The target is large ribosomal subunit protein uL24.

Target sequence: MQIRKDDQVEVITGDDKGSPTNRKIAKVLRVLPEKNKIVVEGVNRVWKHLKPSAKNQQGGRLSKEMPIDASNVMLYCPSCKRGVRIGHRFAENGQKQRYCKACSASLGSVGPVKPAHATAAKK

Starting antibody Fv, numbered sequentially along each chain: VH: QVQLQQSGAELVRAGSSVKMSCKASGYTFTNHLINWVKQRPGQGLEWIGYIYPKTDATSYNEKFKGKTTLTVDRSSSTAYMQLRSLTSEDAAVYFCAREGVRRRYAGTLGMDSWGQGTTLTVSS VL: DIQMTQTTSSLSASLGDRVTISCRASQDIGDDLNWYQQKPDGTVKLLIYYASSLYSGVPSRFSGSGSGTDYSLTISNLEHEDIATYFCQQDDELPYTFGGGTKLEIK

A model of the two together, with the target as the first chain:
């Protein structure tokens, strides 16, 4: 999975989708890689019934963000000011980076350093 | 409507340089990356690199970094590729190709418009 | 670099046939796979992007499928204008790389 905790994403499908003039941009709270799901702030909120207990004597309803498919979002590019499709490239130090396919901006590092790419600076 | 018009065929001496052009029309030039692609007979297609006309940001295939320079002239909506120190291995057809972008969000569509190609022949 | 393999370099078929062209990546490319058509005159056109999305203006007899490392382009109801060489290309990781091409001929 290429999306990480604390990434900004645009919601591109579903009930929480925005519009071209009022896009839904929100932060990733958790990533569930084995299920290809993410939890996004303010997205897919459901109510949970809390029974009274020693910890919470009042009980009641609690709203909570539930997982959505990672395919429902696109990584946010600050330069394009919208969700974008990403590609991958290697920095001079060999670190793998996500980059914006629309404008070439770097969108942060992912994955381990590859030694072969780290030697590109000798050229 | 979208059109990339490339400069004409070139015959150039080994060891020298050549600069070929790719003139864009029918869209906002600064909103799309321009890719360059090499095609030798029997060798298929090789990606050379791209340039983002808005910022001049470039990315090169490592194989071509010492060989090529990509530039743009925003006022004429034209992209350029210079090849230096020409050898027989540089004889090929060279394409420019626009990176497509979806209107709603900046997702790419692949290279959605290609120039007609510029044939480069290298003489010894 | 990601290697893109089209094992069939040449394919012969009849008008009206359904043909399938295969493309394999050396690693999972997450559906970041495009298909291009190069006509005999050298002109190149995008057919399919993101593995299965049909580009605007491309006839619906073209379709793309696959995931992970294995992808296919299918041409239904083959027509004379489909005589071309077909290339797959990955855009998951720089440098972008192309398959070797599959030349389609009508017998």
């Amino acid at each position: 999975m290429q999306i990480r905790k604390d990434d900004q994403v645009e919601v591109i499908t579903g009930d929480d989708k925005g519009s071209p003039t009022n896009r839904k941009i929100a932060k990733v709270l958790r990533v569930l890689p084995e299920k290809n799901k993410i939890v996004v702030e303010g997205v897919n909120r459901v109510w949970k019934h809390l029974k009274p207990s020693a910890k919470n004597q009042q009980g009641g309803r609690l709203s909570k963000e539930m997982p959505i498919d990672a395919s429902n979002v696109m990584l946010y590019c600050p330069s394009c000011k919208r969700g974008v499709r990403i590609g991958h490239r290697f920095a001079e130090n060999g670190q793998k980076q996500r980059y914006c396919k629309a404008c070439s901006a770097s969108l942060g590092s992912v994955g381990p350093v590859k030694p072969a790419h780290a030697t590109a600076a000798k050229k | 409507q979208v059109q990339l018009q490339q400069s004409g065929a070139e015959l150039v001496r080994a060891g020298s340089s050549v600069k070929m052009s790719c003139k864009a029309s029918g869209y906002t030039f600064t909103n799309h990356l321009i890719n360059w692609v090499k095609q030798r007979p029997g060798q298929g297609l090789e990606w050379i690199g791209y340039i983002y006309p808005k910022t001049d940001a470039t990315s090169y295939n490592e194989k071509f970094k010492g060989k090529t320079t990509l530039t743009v002239d925003r006022s004429s909506s034209t992209a350029y590729m210079q090849l230096r120190s020409l050898t027989s291995e540089d004889a090929a057809v060279y394409f420019c190709a626009r990176e497509g972008v979806r209107r709603r969000y900046a997702g790419t569509l692949g290279m959605d418009s290609w120039g007609q190609g510029t044939t480069l022949t290298v003489s010894s | 670099d990601i290697q893109m393999t089209q094992t069939t370099s040449s394919l012969s078929a009849s008008l009206g046939d359904r043909v399938t062209i295969s493309c394999r990546a050396s690693q999972d490319i997450g559906d970041d796979l495009n298909w291009y058509q190069q006509k005999p005159d050298g002109t190149v056109k995008l057919l399919i992007y993101y593995a299965s999305s049909l580009y605007s203006g491309v006839p619906s007899r073209f379709s793309g499928s696959g995931s992970g490392t294995d992808y296919s382009l299918t041409i239904s109801n083959l027509e004379h204008e489909d005589i071309a060489t077909y290339f797959c290309q990955q855009d998951d990781e720089l440098p972008y790389t192309f398959g070797g091409g599959t030349k389609l001929e009508i017998k």

All structures and binding outcomes here come from computation, not from experiment.

Problem: What does heavy Y105R + G107F + L109I + light S53K do to the starting design?

Solution: The predicted effect is positive, and this mutant becomes the reference. In CDR-H3, Phe107 packs against target Met74 and Arg85, where glycine offered little, plausibly filling empty space. Arg105 only grazes target Ile12 and Met74, which tyrosine covered. Heavy Ile109 brushes target Arg85, and light Lys53 makes no lasting contact. Light Asp91 also gains a salt bridge to target Arg85, so no single substitution earns the credit.

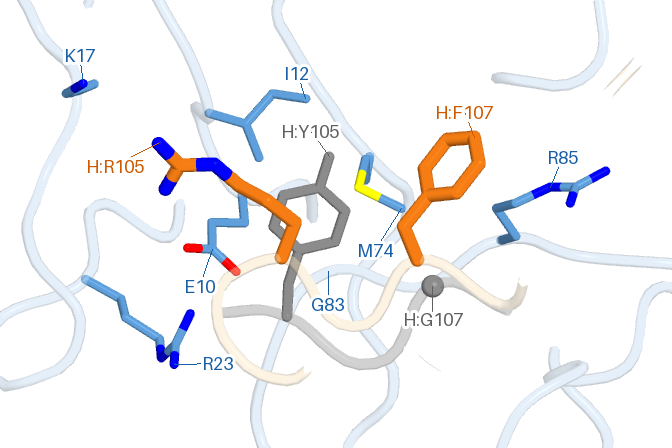
Heavy Y105R + G107F near target Ile12, Met74 and Arg85, with old side chains gray, new ones orange and target residues blue. Here and below, any dashes link polar atoms that lie close in one sampled model; the text goes by what most predictions agree on, which may be fewer bonds.

Problem: How does heavy D56G + V101I compare with the reference?

Solution: Predicted binding is essentially unchanged, and the reference stays. Position 56 in CDR-H2 has no lasting contact with either side chain, while the longer Ile101 in CDR-H3 only just reaches target Ala102.

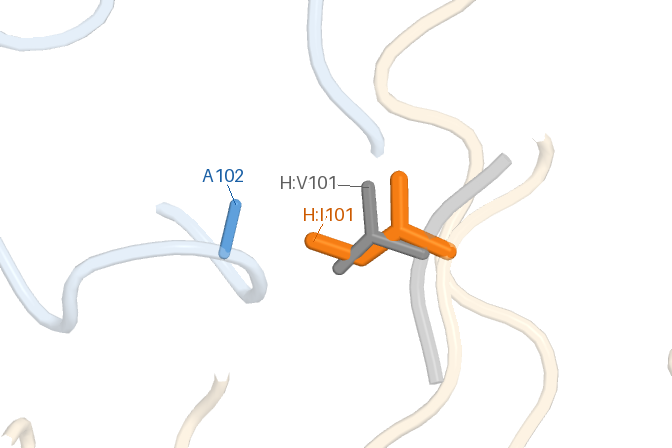
Heavy V101I beside target Ala102.

Problem: What follows from heavy T108Q + light D32T + D91S?

Solution: This mutant is far less likely to bind, by the model, and has no reliable pose. In the reference, light Asp32 (CDR-L1) and Asp91 (CDR-L3) form salt bridges with target Arg85 and Lys101, while heavy Thr108 rests against target Lys101 and Ala102. Neutral replacements probably leave this positive patch without its charge partners.

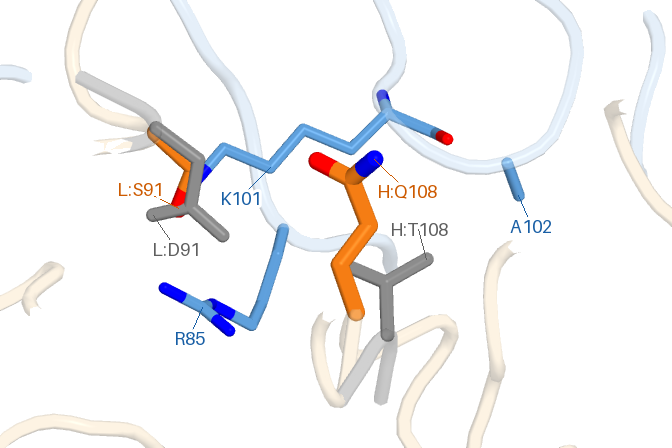
Heavy T108Q + light D91S, overlaid on the earlier pose, near target Arg85, Lys101 and Ala102.

Problem: What about heavy A57S + R105K + light D91L?

Solution: The combination is predicted to weaken binding. Light Leu91 keeps a backbone hydrogen bond to target Lys101 but cannot form aspartate's salt bridges, the likeliest cost. Heavy Thr108 also loses its backbone hydrogen bond to target Arg85. Heavy positions 57 and 105 touch the target only lightly, before and after.

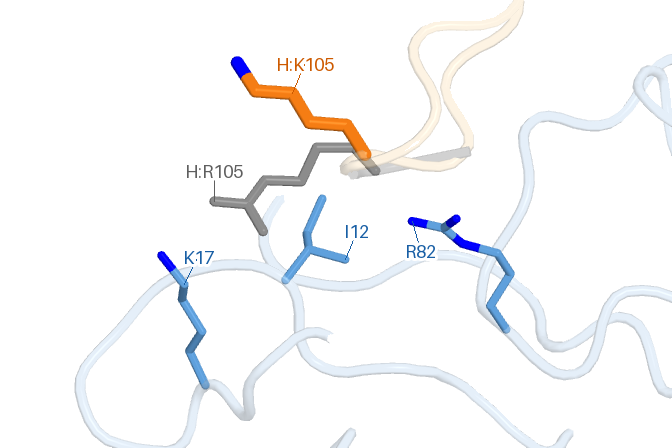
Heavy R105K near target Ile12, Lys17 and Arg82.

Problem: How does heavy V101I + A106G fare?

Solution: It is predicted to strengthen binding and becomes the reference. Heavy Ala106 leaned on target Arg82, whereas Gly106 hydrogen-bonds to it through the backbone, a role heavy Arg103 gives up. Heavy Arg105 gains a hydrogen bond to the backbone of target Gly18. Since Ile101 only skims target Arg82 and made no difference alongside D56G, glycine's flexibility may be what lets the loop settle.

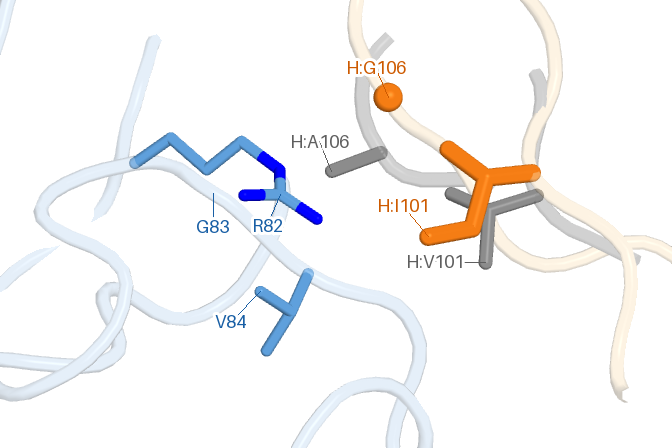
Heavy A106G + V101I near target Arg82, Gly83 and Val84.

Problem: What happens with heavy R105E + T108Y?

Solution: The predicted effect is strongly negative, with no dependable pose. In the reference, heavy Arg105 forms a salt bridge with target Glu10, which glutamate would probably repel. Tyrosine may also be too bulky for heavy Thr108's place against target Lys101 and Ala102.

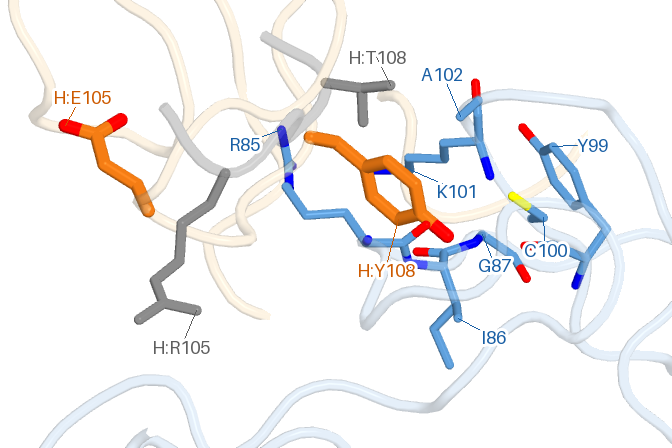
Heavy R105E + T108Y, overlaid on the earlier pose, with target Arg85, Tyr99, Lys101 and Ala102.

Problem: Where does heavy R104Y + G106A + light D91S lead?

Solution: By the model, it is much less likely to bind. Heavy Tyr104 packs on target Pro20, which arginine hardly reached, but Ala106 gives up glycine's hydrogen bond to target Arg82. Light Ser91 hydrogen-bonds to target Lys101 yet loses the salt bridges, again suggesting that charge matters here.

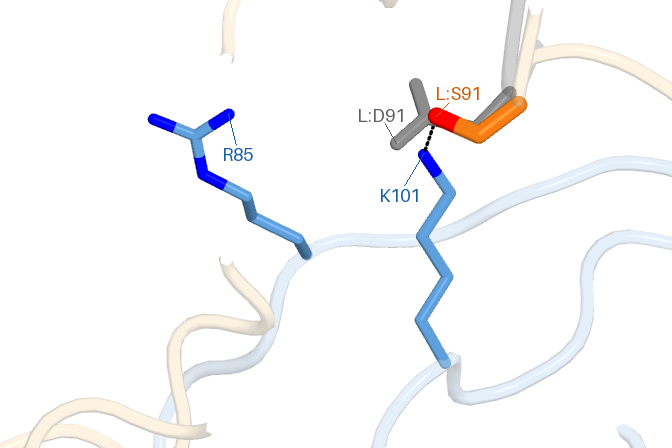
Light D91S beside target Arg85 and Lys101.

Problem: What is the effect of heavy R102G + R103G + D112A?

Solution: This mutant is more likely to bind, by the model, and takes over as the reference. None of these CDR-H3 positions holds a lasting target contact before or after, so contacts do not explain the gain. Less positive charge near a basic target, or a more pliable loop, might contribute.

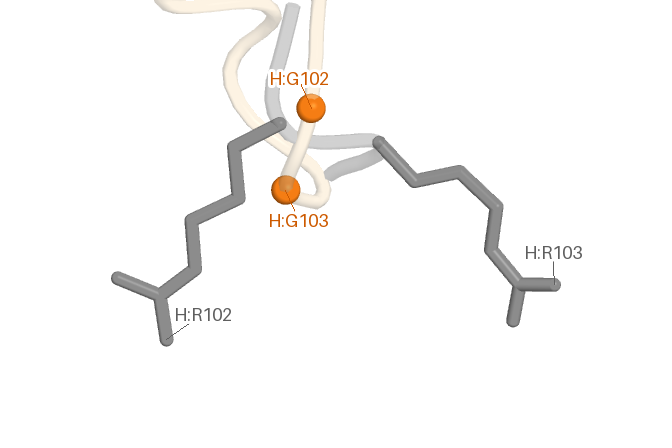
Heavy R102G + R103G, with no target residue close enough to draw.

Problem: How does heavy A57V + light E93D perform?

Solution: The pair is predicted to weaken binding sharply. Light Glu93 in CDR-L3 lies against target strand residues His88 and Phe90 and forms a salt bridge with target Lys96. Aspartate keeps the charge but loses these interactions, probably because it is shorter. Heavy Val57, like alanine, merely brushes target Ser104.

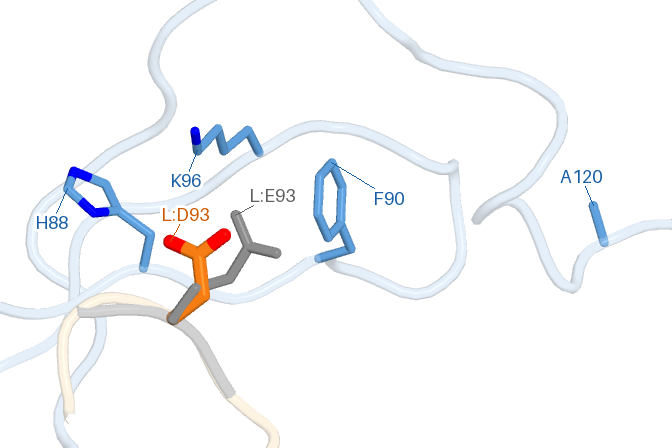
Light E93D near target His88, Phe90 and Lys96.

Problem: What does heavy I101L + R104Y change?

Solution: The predicted effect is neutral, so the reference stands. Heavy Leu101 grazes target Arg82 as isoleucine did. Heavy Tyr104 adds packing on target Pro20, and Phe107 on target Val84, without evident benefit. R104Y therefore seems an unlikely cause of the earlier loss with G106A + light D91S.

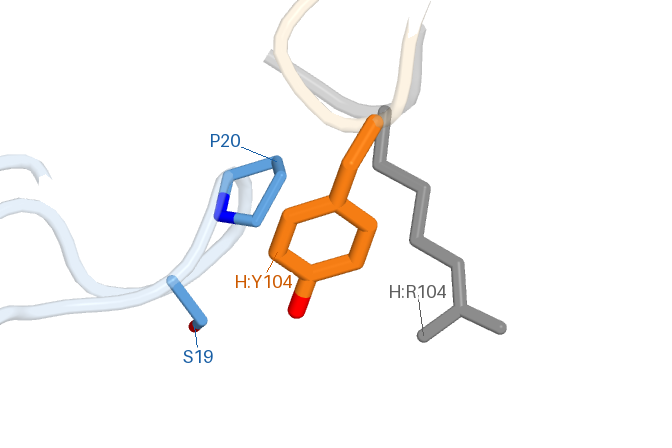
Heavy R104Y beside target Ser19 and Pro20.

Problem: What comes of heavy Y52W + light Y49D + L94Y?

Solution: Binding is predicted to weaken greatly, and the pose is uncertain. In the reference, heavy Tyr52 (CDR-H2) packs on target Cys103, and light Leu94 (CDR-L3) on target Arg89 and Tyr99. Larger rings may crowd these sites, although replacing light framework Tyr49, at the edge of target Arg85, could also contribute.

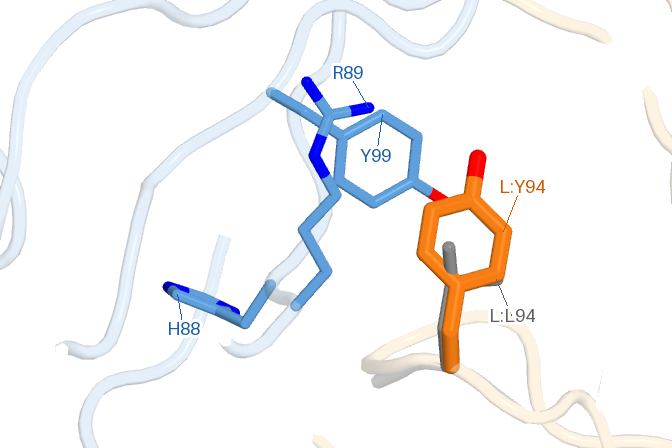
Light L94Y, overlaid on the earlier pose, near target His88, Arg89 and Tyr99.

Problem: What does the model make of heavy Y52G + R105G + T108G + light D32N?

Solution: Its predicted effect is very negative. The heavy-chain glycines forfeit packing on target Cys103, Ile12, Lys101 and Ala102, along with the salt bridge to target Glu10. Light Asn32 offers only a hydrogen bond to target Arg85. The pose shifts, plausibly because so much side-chain support disappears together.

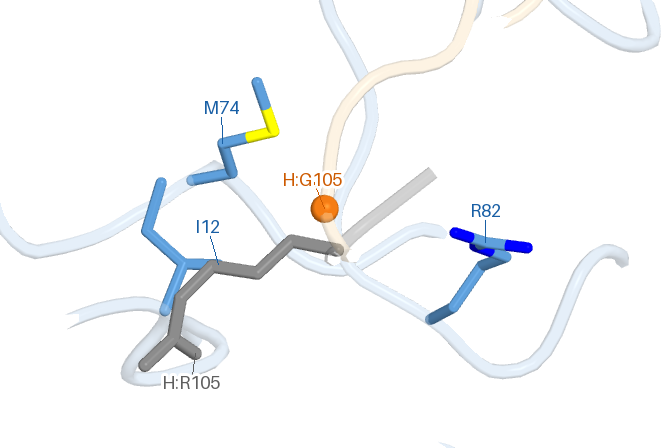
Heavy R105G near target Ile12, Met74 and Arg82, with the old binder overlaid on the new pose.

Problem: How does heavy R105F + light D32N compare?

Solution: The model finds it about as likely to bind, and the reference is kept. Heavy Phe105 trades arginine's polar bonds for packing on target Glu10, Ile12, Gly18 and Ser19, and removes a positive charge near target Arg23. Light Asn32 replaces the salt bridges to target Arg85 and Lys101 with hydrogen bonds. Neither original charge appears essential, though the effects could offset each other.

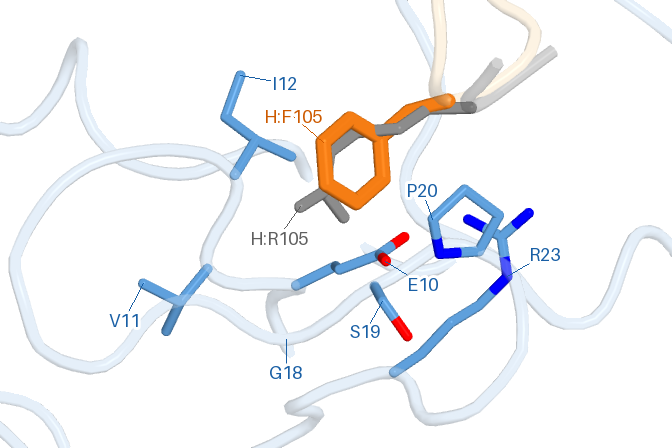
Heavy R105F among target Glu10, Ile12, Gly18, Ser19 and Arg23.

Problem: What results from heavy Y50R + light G30S + D32G?

Solution: This mutant is far less likely to bind, by the model, which cannot place it with confidence. Heavy Tyr50 in CDR-H2 packs on target Tyr99 and hydrogen-bonds to target Ser104; arginine would bring positive charge to an already basic surface. Light Gly32 has no side chain to engage target Arg85 or Lys101, while light position 30 had no lasting contact to lose.

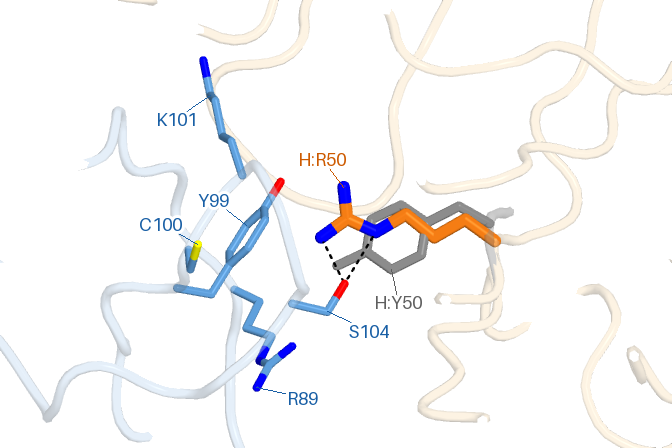
Heavy Y50R near target Arg89, Tyr99, Lys101 and Ser104.

Problem: And heavy Y52W + R104L + light D32E + L94F?

Solution: A large negative effect is predicted, without a trustworthy pose. Larger rings again replace heavy Tyr52 and light Leu94, consistent with crowding near target Cys103 and Tyr99. Light Glu32 might also be too long for aspartate's salt-bridge geometry, while heavy Arg104 had little contact to give up. The individual effects cannot be separated.

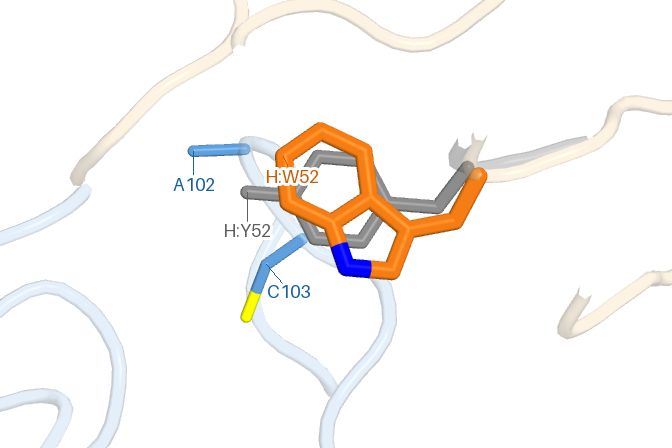
Heavy Y52W, overlaid on the earlier pose, beside target Ala102 and Cys103.

Problem: What does heavy F107I + light L94I do?

Solution: Predicted binding holds about level, leaving the reference in place. Heavy Ile107 still packs on target Met74 and Arg85, though no longer on Ile12, and heavy Leu33 loses its packing on target Ala102. Light Ile94 preserves leucine's packing and backbone hydrogen bond with target His88. Both sites seem to accept a branched hydrophobic side chain.

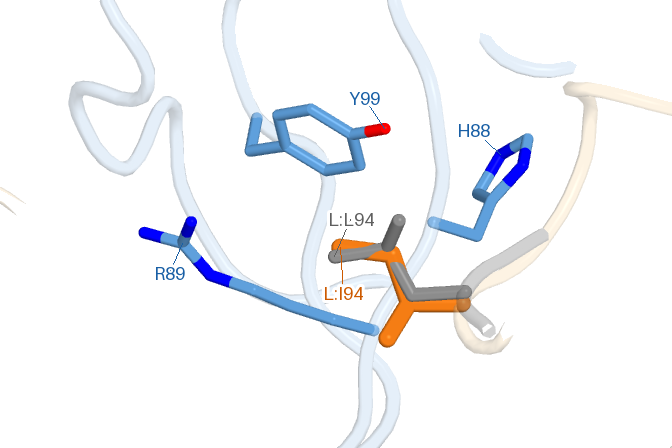
Light L94I near target His88, Arg89 and Tyr99.

Problem: How does heavy R105T + F107D + T108L + light Y50L fare?

Solution: It is predicted to weaken binding substantially. Heavy Thr105 retains only packing on target Ile12, and charged Asp107 scarcely meets target Met74, probably a poor match for that nonpolar spot. Heavy Leu108 leaves target Lys101 and Ala102 to pack on Arg85, as light Leu50 (CDR-L2) also does. Light Asp32 loses its salt bridge to target Lys101.

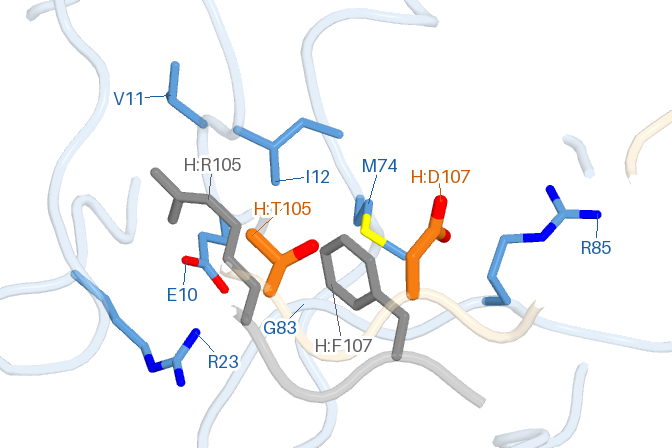
Heavy R105T + F107D near target Glu10, Ile12, Met74 and Arg85.

The best design is the last reference, which is far more likely to bind than the start, by the model, and has a confidently predicted interface. It carries heavy V101I + R102G + R103G + Y105R + A106G + G107F + L109I + D112A + light S53K.

Final sequence: VH: QVQLQQSGAELVRAGSSVKMSCKASGYTFTNHLINWVKQRPGQGLEWIGYIYPKTDATSYNEKFKGKTTLTVDRSSSTAYMQLRSLTSEDAAVYFCAREGIGGRRGFTIGMASWGQGTTLTVSS VL: DIQMTQTTSSLSASLGDRVTISCRASQDIGDDLNWYQQKPDGTVKLLIYYASKLYSGVPSRFSGSGSGTDYSLTISNLEHEDIATYFCQQDDELPYTFGGGTKLEIK

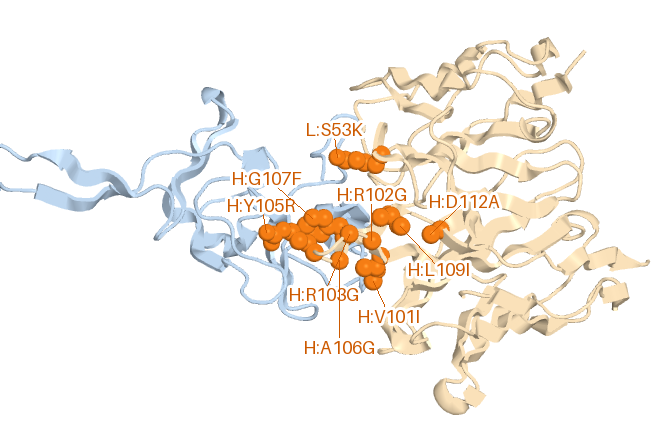
The final complex, with the target pale blue, the binder pale orange and side chains that differ from the start as orange spheres.

Against this target, the predictions favor acidic light-chain residues facing its positive charges: Asp91 at target Arg85 and Lys101, supported by Asp32 or perhaps asparagine, and the longer Glu93 reaching target Lys96. Light Asp92 and Leu94 hold target His88 through backbone hydrogen bonds, with isoleucine also accepted at 94. On the heavy chain, they favor Tyr50 and Tyr52 against target Tyr99, Ser104 and Cys103, arginine or phenylalanine at 105, glycine at 106, a hydrophobic side chain at 107 over target Met74, and compact Thr108. Glycines at heavy 102 and 103 fare well without touching the target.

The predictions disfavor neutralizing light Asp91, shortening light Glu93, placing larger rings at heavy 52 or light 94, adding acids at heavy 105 or 107, and replacing heavy Tyr50 or Thr108. These warnings come from combined substitutions, so each points to a likely cause rather than an isolated one.